Client: The target is the universal stress protein in QAH:OAS, from Cyclophyllidea: MAGKGRKIGIPVDGSDNSKKAIYWYLDNVAGKNDYVVFIHVQEILDLPLFHIKSGLSIPSDQWMKAINERIQLDEKISTEVVGMCRTKKIPCDYVTVSDKRPGEGIISIVNDLEIQLIVMGSRGLSTIRRTILGSVSDYVLHHSQVPICIVPPEYTPASPTCP

The starting nanobody is: EVQLVESGGGLVQPGGSLRLSCAASGFLVEDNYMSWVRQAPGKGLEWIGRILISGITAYNPSLESLVTISRDNSKNTLYLQMNSLRAEDTATYYCARSLQYYSGYLRFDFPYVWGQGTTVTVSS

Here is the predicted structure of the unmutated complex.
């Protein structure tokens, strides 16, 4: 029903293009009852001491040392994007998906969490190859069972970030 | 510097109630997943539950009727309310800053910053 809440999936990687997609959503599409799930797909983690029986995973010291940079990246991205939703009073969550291919990871979590709309950047890293879509957004576009908004890299936010 | 400090533990009689606090600094509780975990003497760690950034909670099914996790974002503090306490609830209670991880269909809570814990003793 119109006005009923919807679950929005927004893939993020800390890049300017992923942030522009967030701003576009917040400026133009966000609804009163929306709930945002930020999705960060990282490279595969070999987690040798994960104990998932009770939903808890306790890392070993050597594993923590090996993944510290990945944890720091997750903290940086999460703090920034969650803050953007907080200032607009839109409830959100942030999940990390361990997958070797970002596009496959995004599709998997979209299905698992029953996300109803995907909003993502085109990942226009370079125009040298004259492609409109990056490999991740191209994969998601071709494999998604839900609507997608792809935000071009040229989008200028209504509330611009400090350059 | 990121820091978590648990408090509110102590001696309590069976059937009693206790509220534990976890004061956070260096980050916002409201912007993070937060968890409670306990460890009884001589036992392994037991997950109590967690609160999402959105505020949605989930609990260990064996403890669900006994515990409630809440937060006060203005005080940057996480709480664990425990009721109808029993001798087996004697443990050191830890709060933690967590990530939510998905690998295939597996979902797990991944605590990576811990407090020093607060001890609860339930005895007459």
């Amino acid at each position: 029903m119109a006005g009923k809440g919807r679950k929005i999936g927004i893939p993020v990687d800390g890049s300017d293009n992923s942030k522009k997609a967030i701003y576009w959503y917040l400026d133009n599409v966000a609804g009163k009852n929306d709930y945002v799930v930020f999705i960060h797909v990282q490279e595969i983690l070999d987690l040798p001491l994960f104990h998932i029986k009770s939903g808890l995973s306790i890392p070993s010291d050597q594993w923590m040392k090996a993944i510290n940079e990945r944890i720091q990246l997750d903290e940086k991205i999460s703090t920034e994007v969650v803050g953007m939703c907080r200032t607009k009073k839109i409830p959100c969550d942030y999940v990390t998906v361990s997958d070797k291919r970002p596009g496959e990871g995004i599709i998997s979590i979209v299905n698992d969490l029953e996300i109803q709309l995907i909003v993502m950047g085109s990942r226009g890293l370079s125009t040298i190859r004259r492609t409109i879509l990056g490999s991740v957004s191209d994969y998601v576009l071709h494999h998604s069972q839900v609507p997608i908004c792809i935000v071009p890299p040229e989008y200028t936010p209504a509330s611009p970030t400090c350059p | 510097e990121v820091q978590l400090v648990e408090s509110g533990g102590g001696l309590v009689q069976p059937g009693g109630s206790l509220r534990l606090s976890c004061a956070a600094s260096g980050f916002l509780v409201e912007d993070n997943y937060m968890s409670w975990v306990r460890q009884a003497p001589g036992k392994g760690l037991e997950w109590i539950g967690r609160i999402l950034i959105s505020g949605i909670t989930a609990y260990n099914p064996s403890l669900e009727s006994l515990v409630t996790i809440s937060r006060d974002n203005s005080k940057n503090t996480l709480y664990l309310q425990m009721n109808s306490l029993r001798a087996e609830d004697t443990a050191t209670y830890y709060c933690a800053r967590s990530l939510q991880y998905y690998s295939g269909y597996l979902r797990f809570d991944f605590p990576y910053v811990w407090g020093q814990g607060t001890t609860v003793t339930v005895s007459s």

Consultant: All the structures and outcomes we discuss are computed predictions, plausible but not confirmed by measurement.

Client: The first trial is F110Y. The binder's Phe110 rests against target Ile67. What is the predicted consequence for engagement?

Consultant: Probably weaker engagement, so the start remains the incumbent, our best design so far. Tyr110 still meets Ile67, but its added hydroxyl may be unwelcome on this greasy surface.

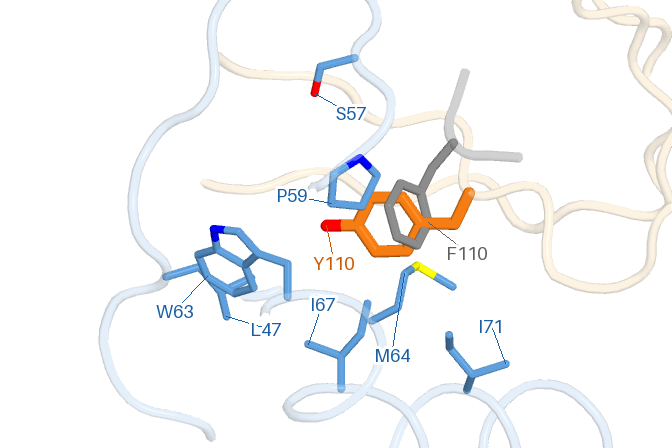
F110Y near target Trp63, Ile67 and Ile71, with the old side chain gray, the new one orange and target residues blue. Only one of the repeated predictions is pictured each time, with dashes for its possible hydrogen bonds; some don't hold up in repeat predictions, and the text doesn't count them.

Client: The binder's Arg97 forms a salt bridge with target Glu75. Is R97I an improvement?

Consultant: No, a predicted regression. The variant has no reliable modelled placement. Isoleucine cannot pair with a carboxylate, which plausibly explains the loss.

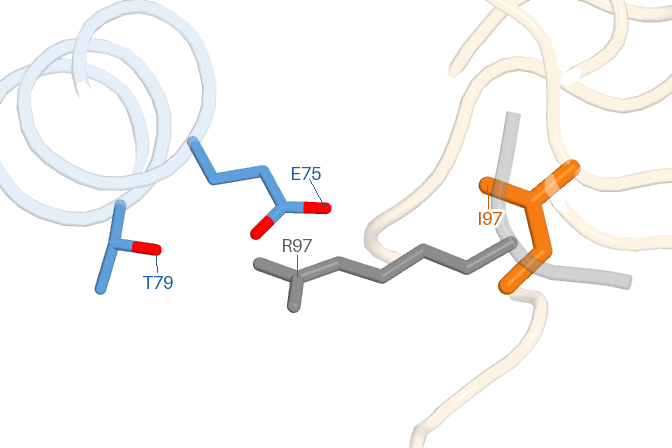
R97I beside target Glu75 and Thr79.

Client: Next is I53P+Y102T. Binder Ile53 touches target Val82 and Asp93, and its backbone hydrogen-bonds to Asp93. Binder Tyr102 lies against target Val95, Ile109 and Leu113, pairing backbones with Thr96 and Ser98. Does modelled binding rise?

Consultant: No, predicted binding falls steeply, and the pose is uncertain. Proline lacks a backbone NH and threonine covers less surface than tyrosine, so either edit could be responsible.

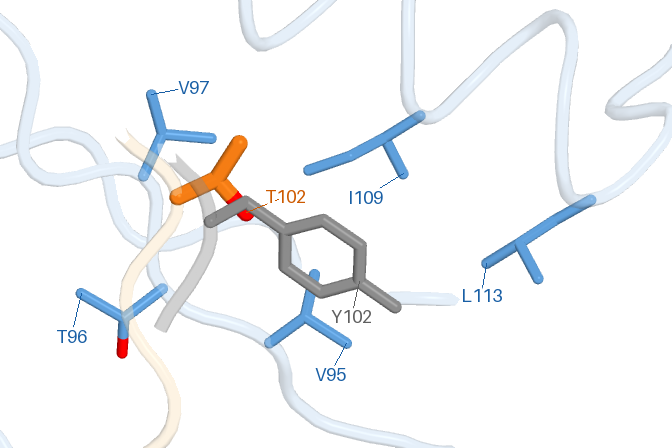
Y102T among target Val95, Ile109 and Leu113.

Client: What is the impact of L28S+R97Y? Binder Leu28 has no lasting contact, while Arg97 pairs with target Glu75.

Consultant: Computed binding strength decreases sharply, with no trustworthy pose. The missing positive charge is again a suspect, though changing Leu28 might also disturb CDR1.

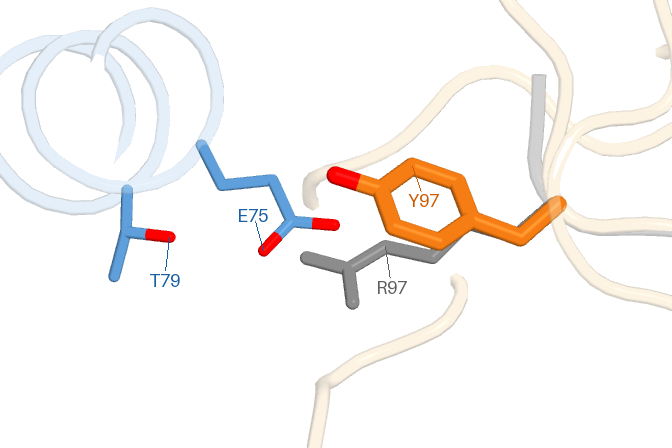
R97Y, overlaid on the incumbent's pose, near target Glu75 and Thr79.

Client: Quick question: is R97V+F110A predicted to bind better? These binder positions contact target Glu75 and Ile67, respectively.

Consultant: No, it is expected to bind much worse, and its placement is unresolved. It probably sacrifices both a salt bridge and hydrophobic contact, in unknown shares.

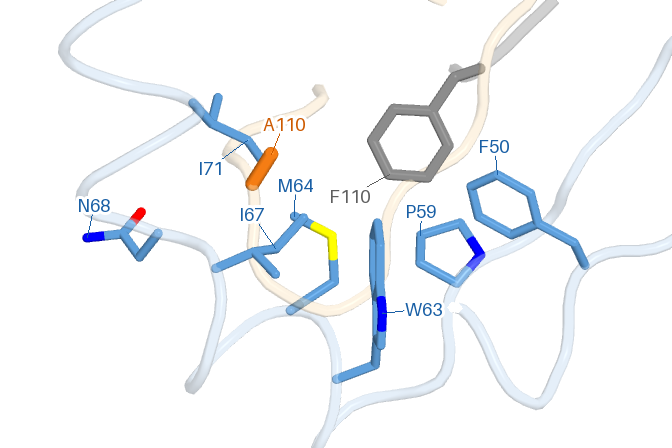
F110A, overlaid on the incumbent's pose, near target Trp63, Ile67 and Ile71.

Client: What does F110H do to modelled engagement, replacing the ring that meets target Ile67?

Consultant: Probably weakens it. The pose moves, His110 only grazes target Ile71, and binder Ser54 picks up target Tyr35. As with tyrosine, a more polar ring seems poorly suited to these isoleucines.

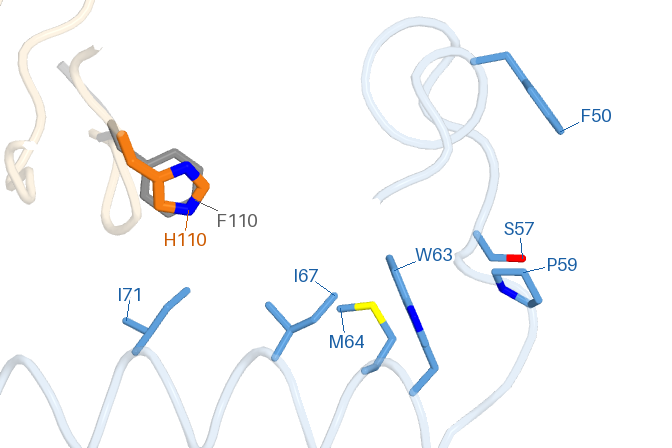
F110H near target Pro59, Ile67 and Ile71.

Client: Binder Tyr101 leans on target Thr96. Does Y101K improve computed binding?

Consultant: No, it is a large predicted regression, so the start is still the incumbent. No dependable pose emerges, but a flexible, charged lysine is presumably a poor substitute for a flat ring against this strand.

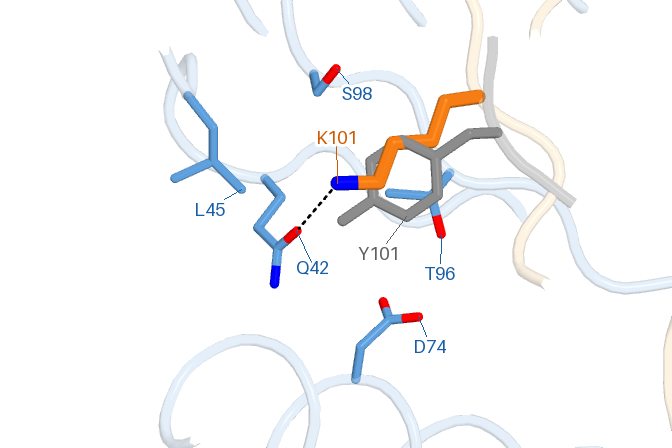
Y101K near target Asp74, Thr96 and Ser98.

Client: Binder Gln100 touches target Val95 and pairs backbones with Thr96. Is binding expected to rise after Q100L?

Consultant: Yes, predicted binding rises, and this becomes the incumbent. Leu100 keeps both interactions, and the backbone of binder Gly104 gains a hydrogen bond to target Asp99. Leucine likely matches the nonpolar valine better than an amide does.

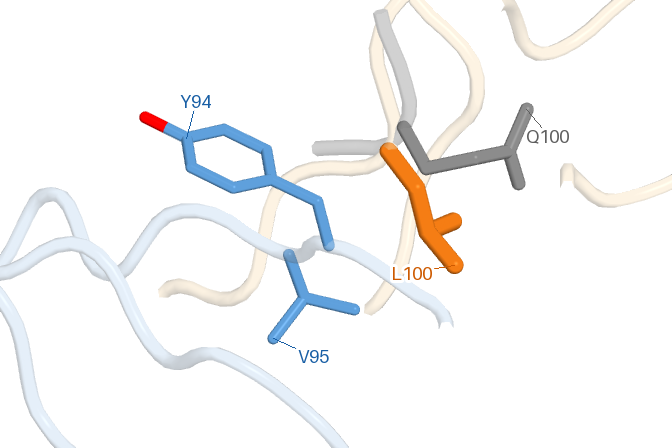
Q100L beside target Tyr94 and Val95.

Client: In that incumbent, Arg107 forms a salt bridge with target Asp112, and Phe110 contacts target Trp63, Ile67 and Ile71. How does R107F+F110L affect predicted binding strength?

Consultant: Modelled strength increases, and both edits are carried forward. Phe107 covers target Val95, Ile109 and Leu113, while Leu110 and binder Leu99 meet target Ile71. Binder Tyr102 trades target Val95 for Ser108 and Asp112. Covering the hydrophobic patch between strand and helix may outweigh the salt bridge, but neither edit is tested alone.

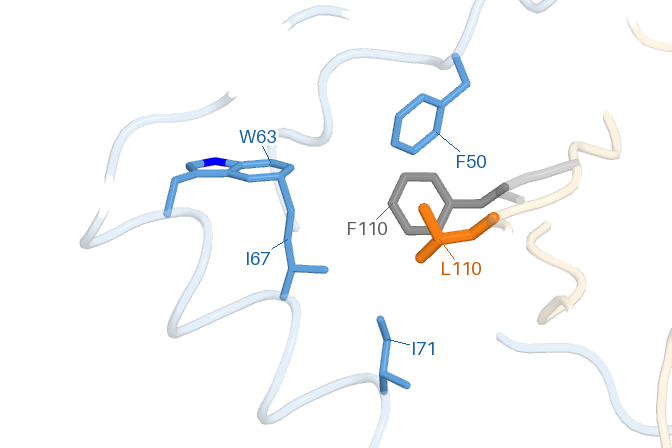
F110L near target Trp63, Ile67 and Ile71.

Client: Is Y102V+F107L expected to bind better? Binder Tyr102 now touches target Ser108, Ile109 and Asp112, hydrogen-bonding to Asp112 and the Ser108 backbone. Phe107 sits on that hydrophobic patch.

Consultant: No, predicted binding is far worse. Val102 keeps the backbone pairing and touches target Val97 and Ile109, but loses the hydrogen bonds to the helix. Leu107 merely brushes target Val95, and binder Glu30 loses contacts with target Arg86. Together, the smaller side chains seem unable to span strand and helix as the rings do.

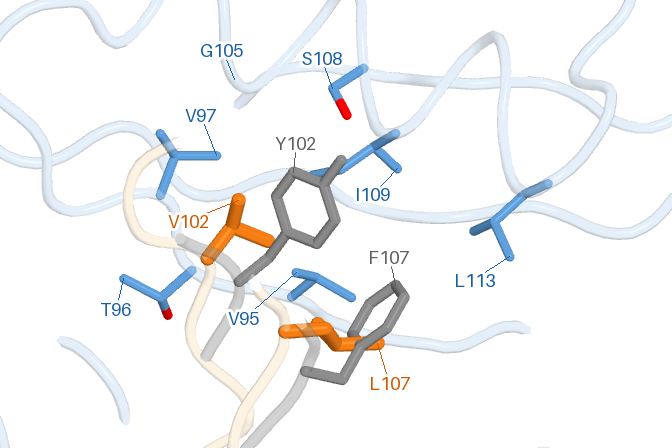
Y102V+F107L among target Val95, Val97, Ile109 and Leu113.

Client: What do you expect from L52F+S54D? Binder Leu52 touches target Asp93. Binder Ser54 touches target Tyr35 and hydrogen-bonds to Asp93 and the Cys92 backbone.

Consultant: Much weaker predicted engagement. Phe52 still meets Asp93. Asp54 hydrogen-bonds to Tyr35, but gives up serine's bonds and brings a negative charge close to Asp93. Binder Tyr112 also loses its hydrogen bond to target Glu75. Repulsion is a likely cause, though the bulkier Phe52 may contribute.

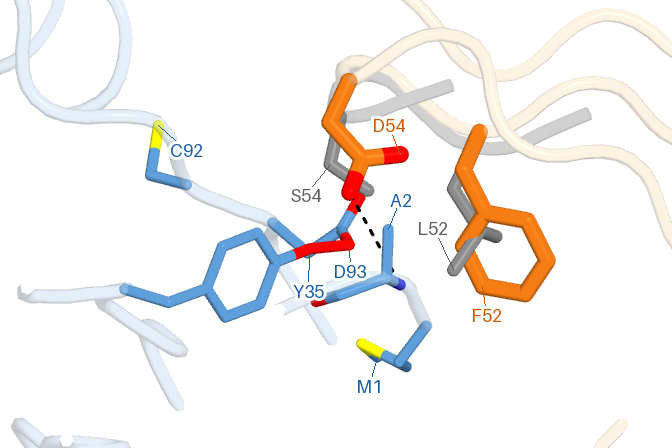
L52F+S54D near target Tyr35, Cys92 and Asp93.

Client: Binder Tyr105 rests on target Ser108. Is Y105G an improvement?

Consultant: No, predicted binding is neither better nor worse, and the incumbent stays. Gly105 only skims target Ser108 and Asp112, suggesting the ring adds little.

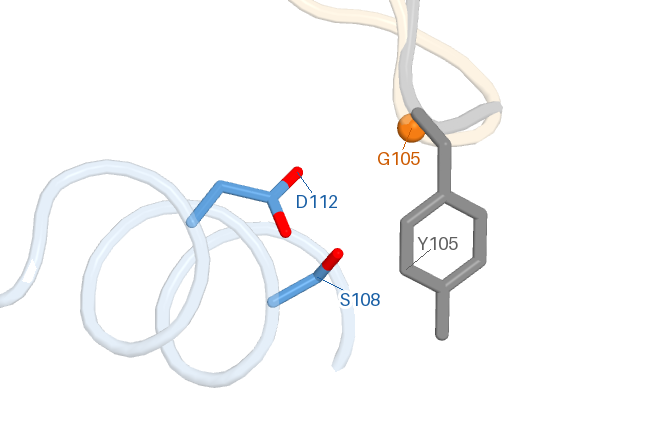
Y105G beside target Ser108 and Asp112.

Client: Binder Tyr33 contacts target Asp93 and Tyr94, hydrogen-bonding to the latter's backbone. Does computed binding rise after Y33T?

Consultant: Yes, it rises in the prediction, and the edit joins the incumbent. Thr33 makes no persistent contact. Binder Ile53 gains packing against target Cys92 and Asp93, while binder Tyr112 loses its hydrogen bond to target Glu75. A smaller residue may relieve crowding, but the contacts don't clearly explain the gain.

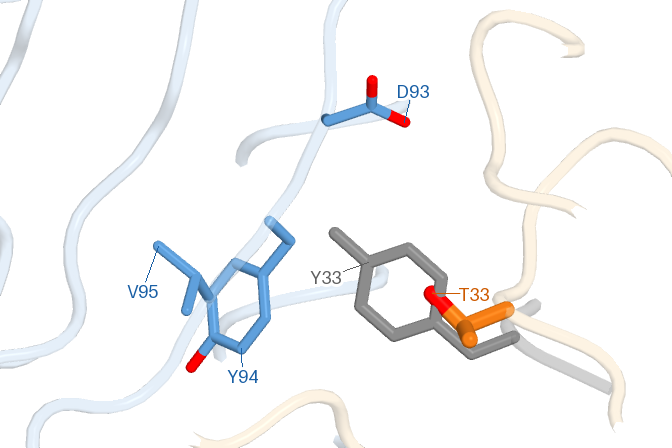
Y33T near target Asp93, Tyr94 and Val95.

Client: What is the impact of F107W, where the binder's ring covers target Val95, Ile109 and Leu113?

Consultant: Computed binding strength is essentially unaffected, so Phe107 stays. Trp107 covers the same residues, and binder Tyr105 gains target Asp112 while binder Pro111 loses target Ile58. The patch apparently accepts either aromatic.

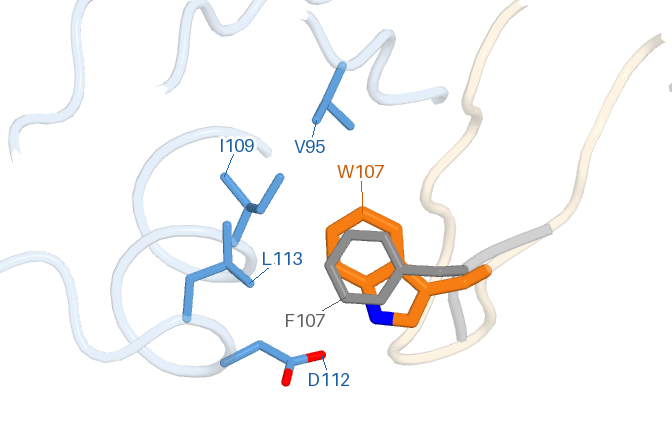
F107W among target Val95, Ile109 and Leu113.

Client: Back to binder Tyr105, against target Ser108. Is Y105V predicted to bind better?

Consultant: No, expected binding stays about the same, and the edit is not kept. Val105 hardly reaches target Asp112, while binder Leu106 and Phe108 pick up target Ile52 and Leu47, respectively. Like glycine, valine suggests a tolerant position.

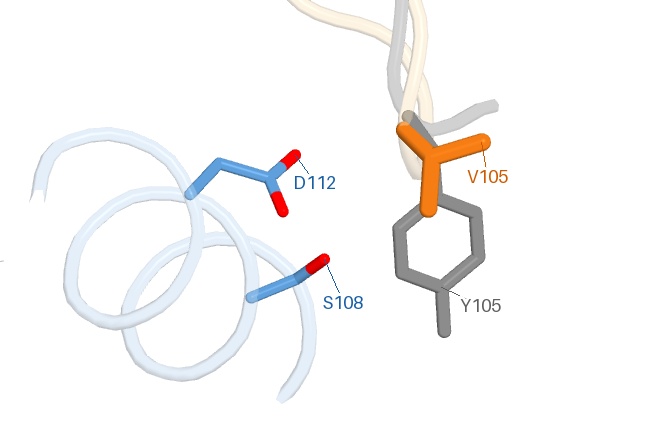
Y105V beside target Ser108 and Asp112.

Client: Binder Leu110 now lies against target Pro59 and Ile71. What is predicted to follow from L110I?

Consultant: Probably no change in engagement, so leucine stays. Ile110 lightly touches target Ile67 and Ile71. Binder Asp31 loses packing with target Val82, as does binder Ile53 with target Cys92 and Asp93. Staying nonpolar may matter more at 110 than exact shape.

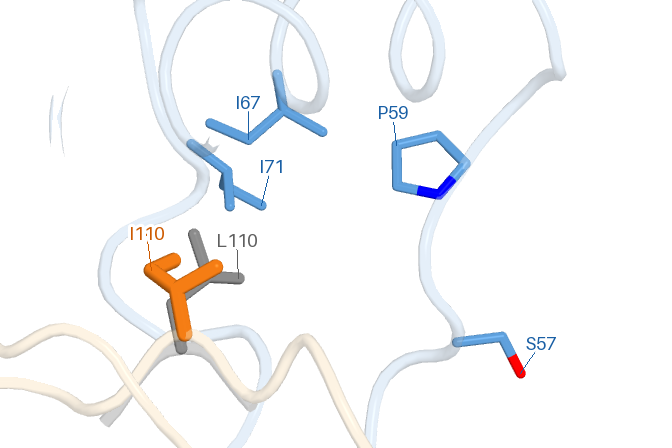
L110I near target Pro59, Ile67 and Ile71.

Client: Binder Asp31 touches target Val82 and forms a salt bridge with Arg86. Is D31G an improvement?

Consultant: No, modelled binding is about level, and the incumbent stands. Gly31 just grazes Val82. Binder Glu30 loses its backbone hydrogen bond to Arg86, and Ile53 again loses packing with target Cys92 and Asp93. The salt bridge seems dispensable, perhaps because water competes for these charges.

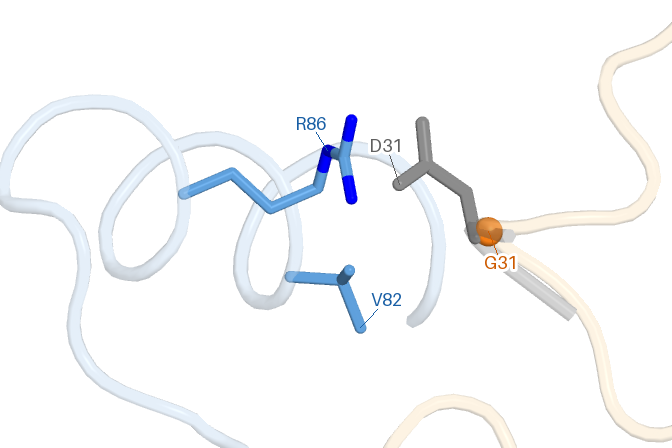
D31G beside target Val82 and Arg86.

Client: Which design is best overall?

Consultant: The one carrying Y33T+Q100L+R107F+F110L, predicted to bind far better than the start, with a confidently modelled interface: EVQLVESGGGLVQPGGSLRLSCAASGFLVEDNTMSWVRQAPGKGLEWIGRILISGITAYNPSLESLVTISRDNSKNTLYLQMNSLRAEDTATYYCARSLLYYSGYLFFDLPYVWGQGTTVTVSS

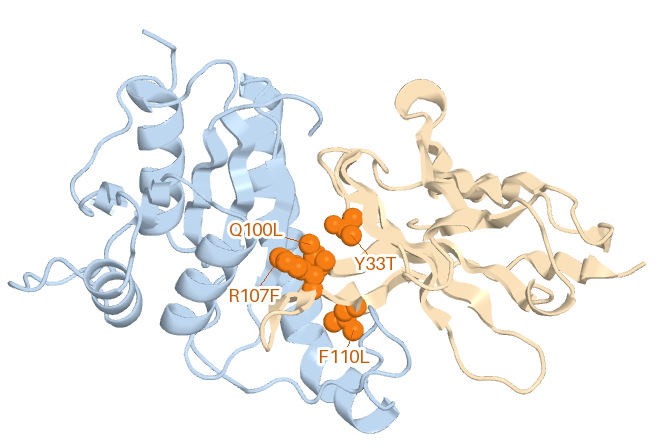
The whole final complex, with the target pale blue, the binder pale orange and the Y33T+Q100L+R107F+F110L side chains as orange spheres.

Client: What does this target want from a binder?

Consultant: The predictions favor a CDR3 that pairs its backbone with target Thr96 and Ser98 and covers the hydrophobic surface around Val95, Ile109 and Leu113. On the binder, that means leucine at 100, tyrosines at 101 and 102, and a large aromatic at 107. They also favor Arg97 facing target Glu75, a sizeable nonpolar residue at 110 near target Ile71, and Ile53 and Ser54 hydrogen-bonding to target Asp93. The evidence for 53, 54 and 102, and for an aromatic at 107, comes from combined edits.

Binder Trp47, Phe108, Asp109 and Pro111 hold the target loop around Leu56, though no trial tests them. Binder positions 31 and 105 look forgiving, and 33 is predicted to do better with threonine than tyrosine. The predictions argue against losing Arg97, polar rings at 110, lysine at 101, shrinking 102 and 107 together, and probably an acid beside target Asp93.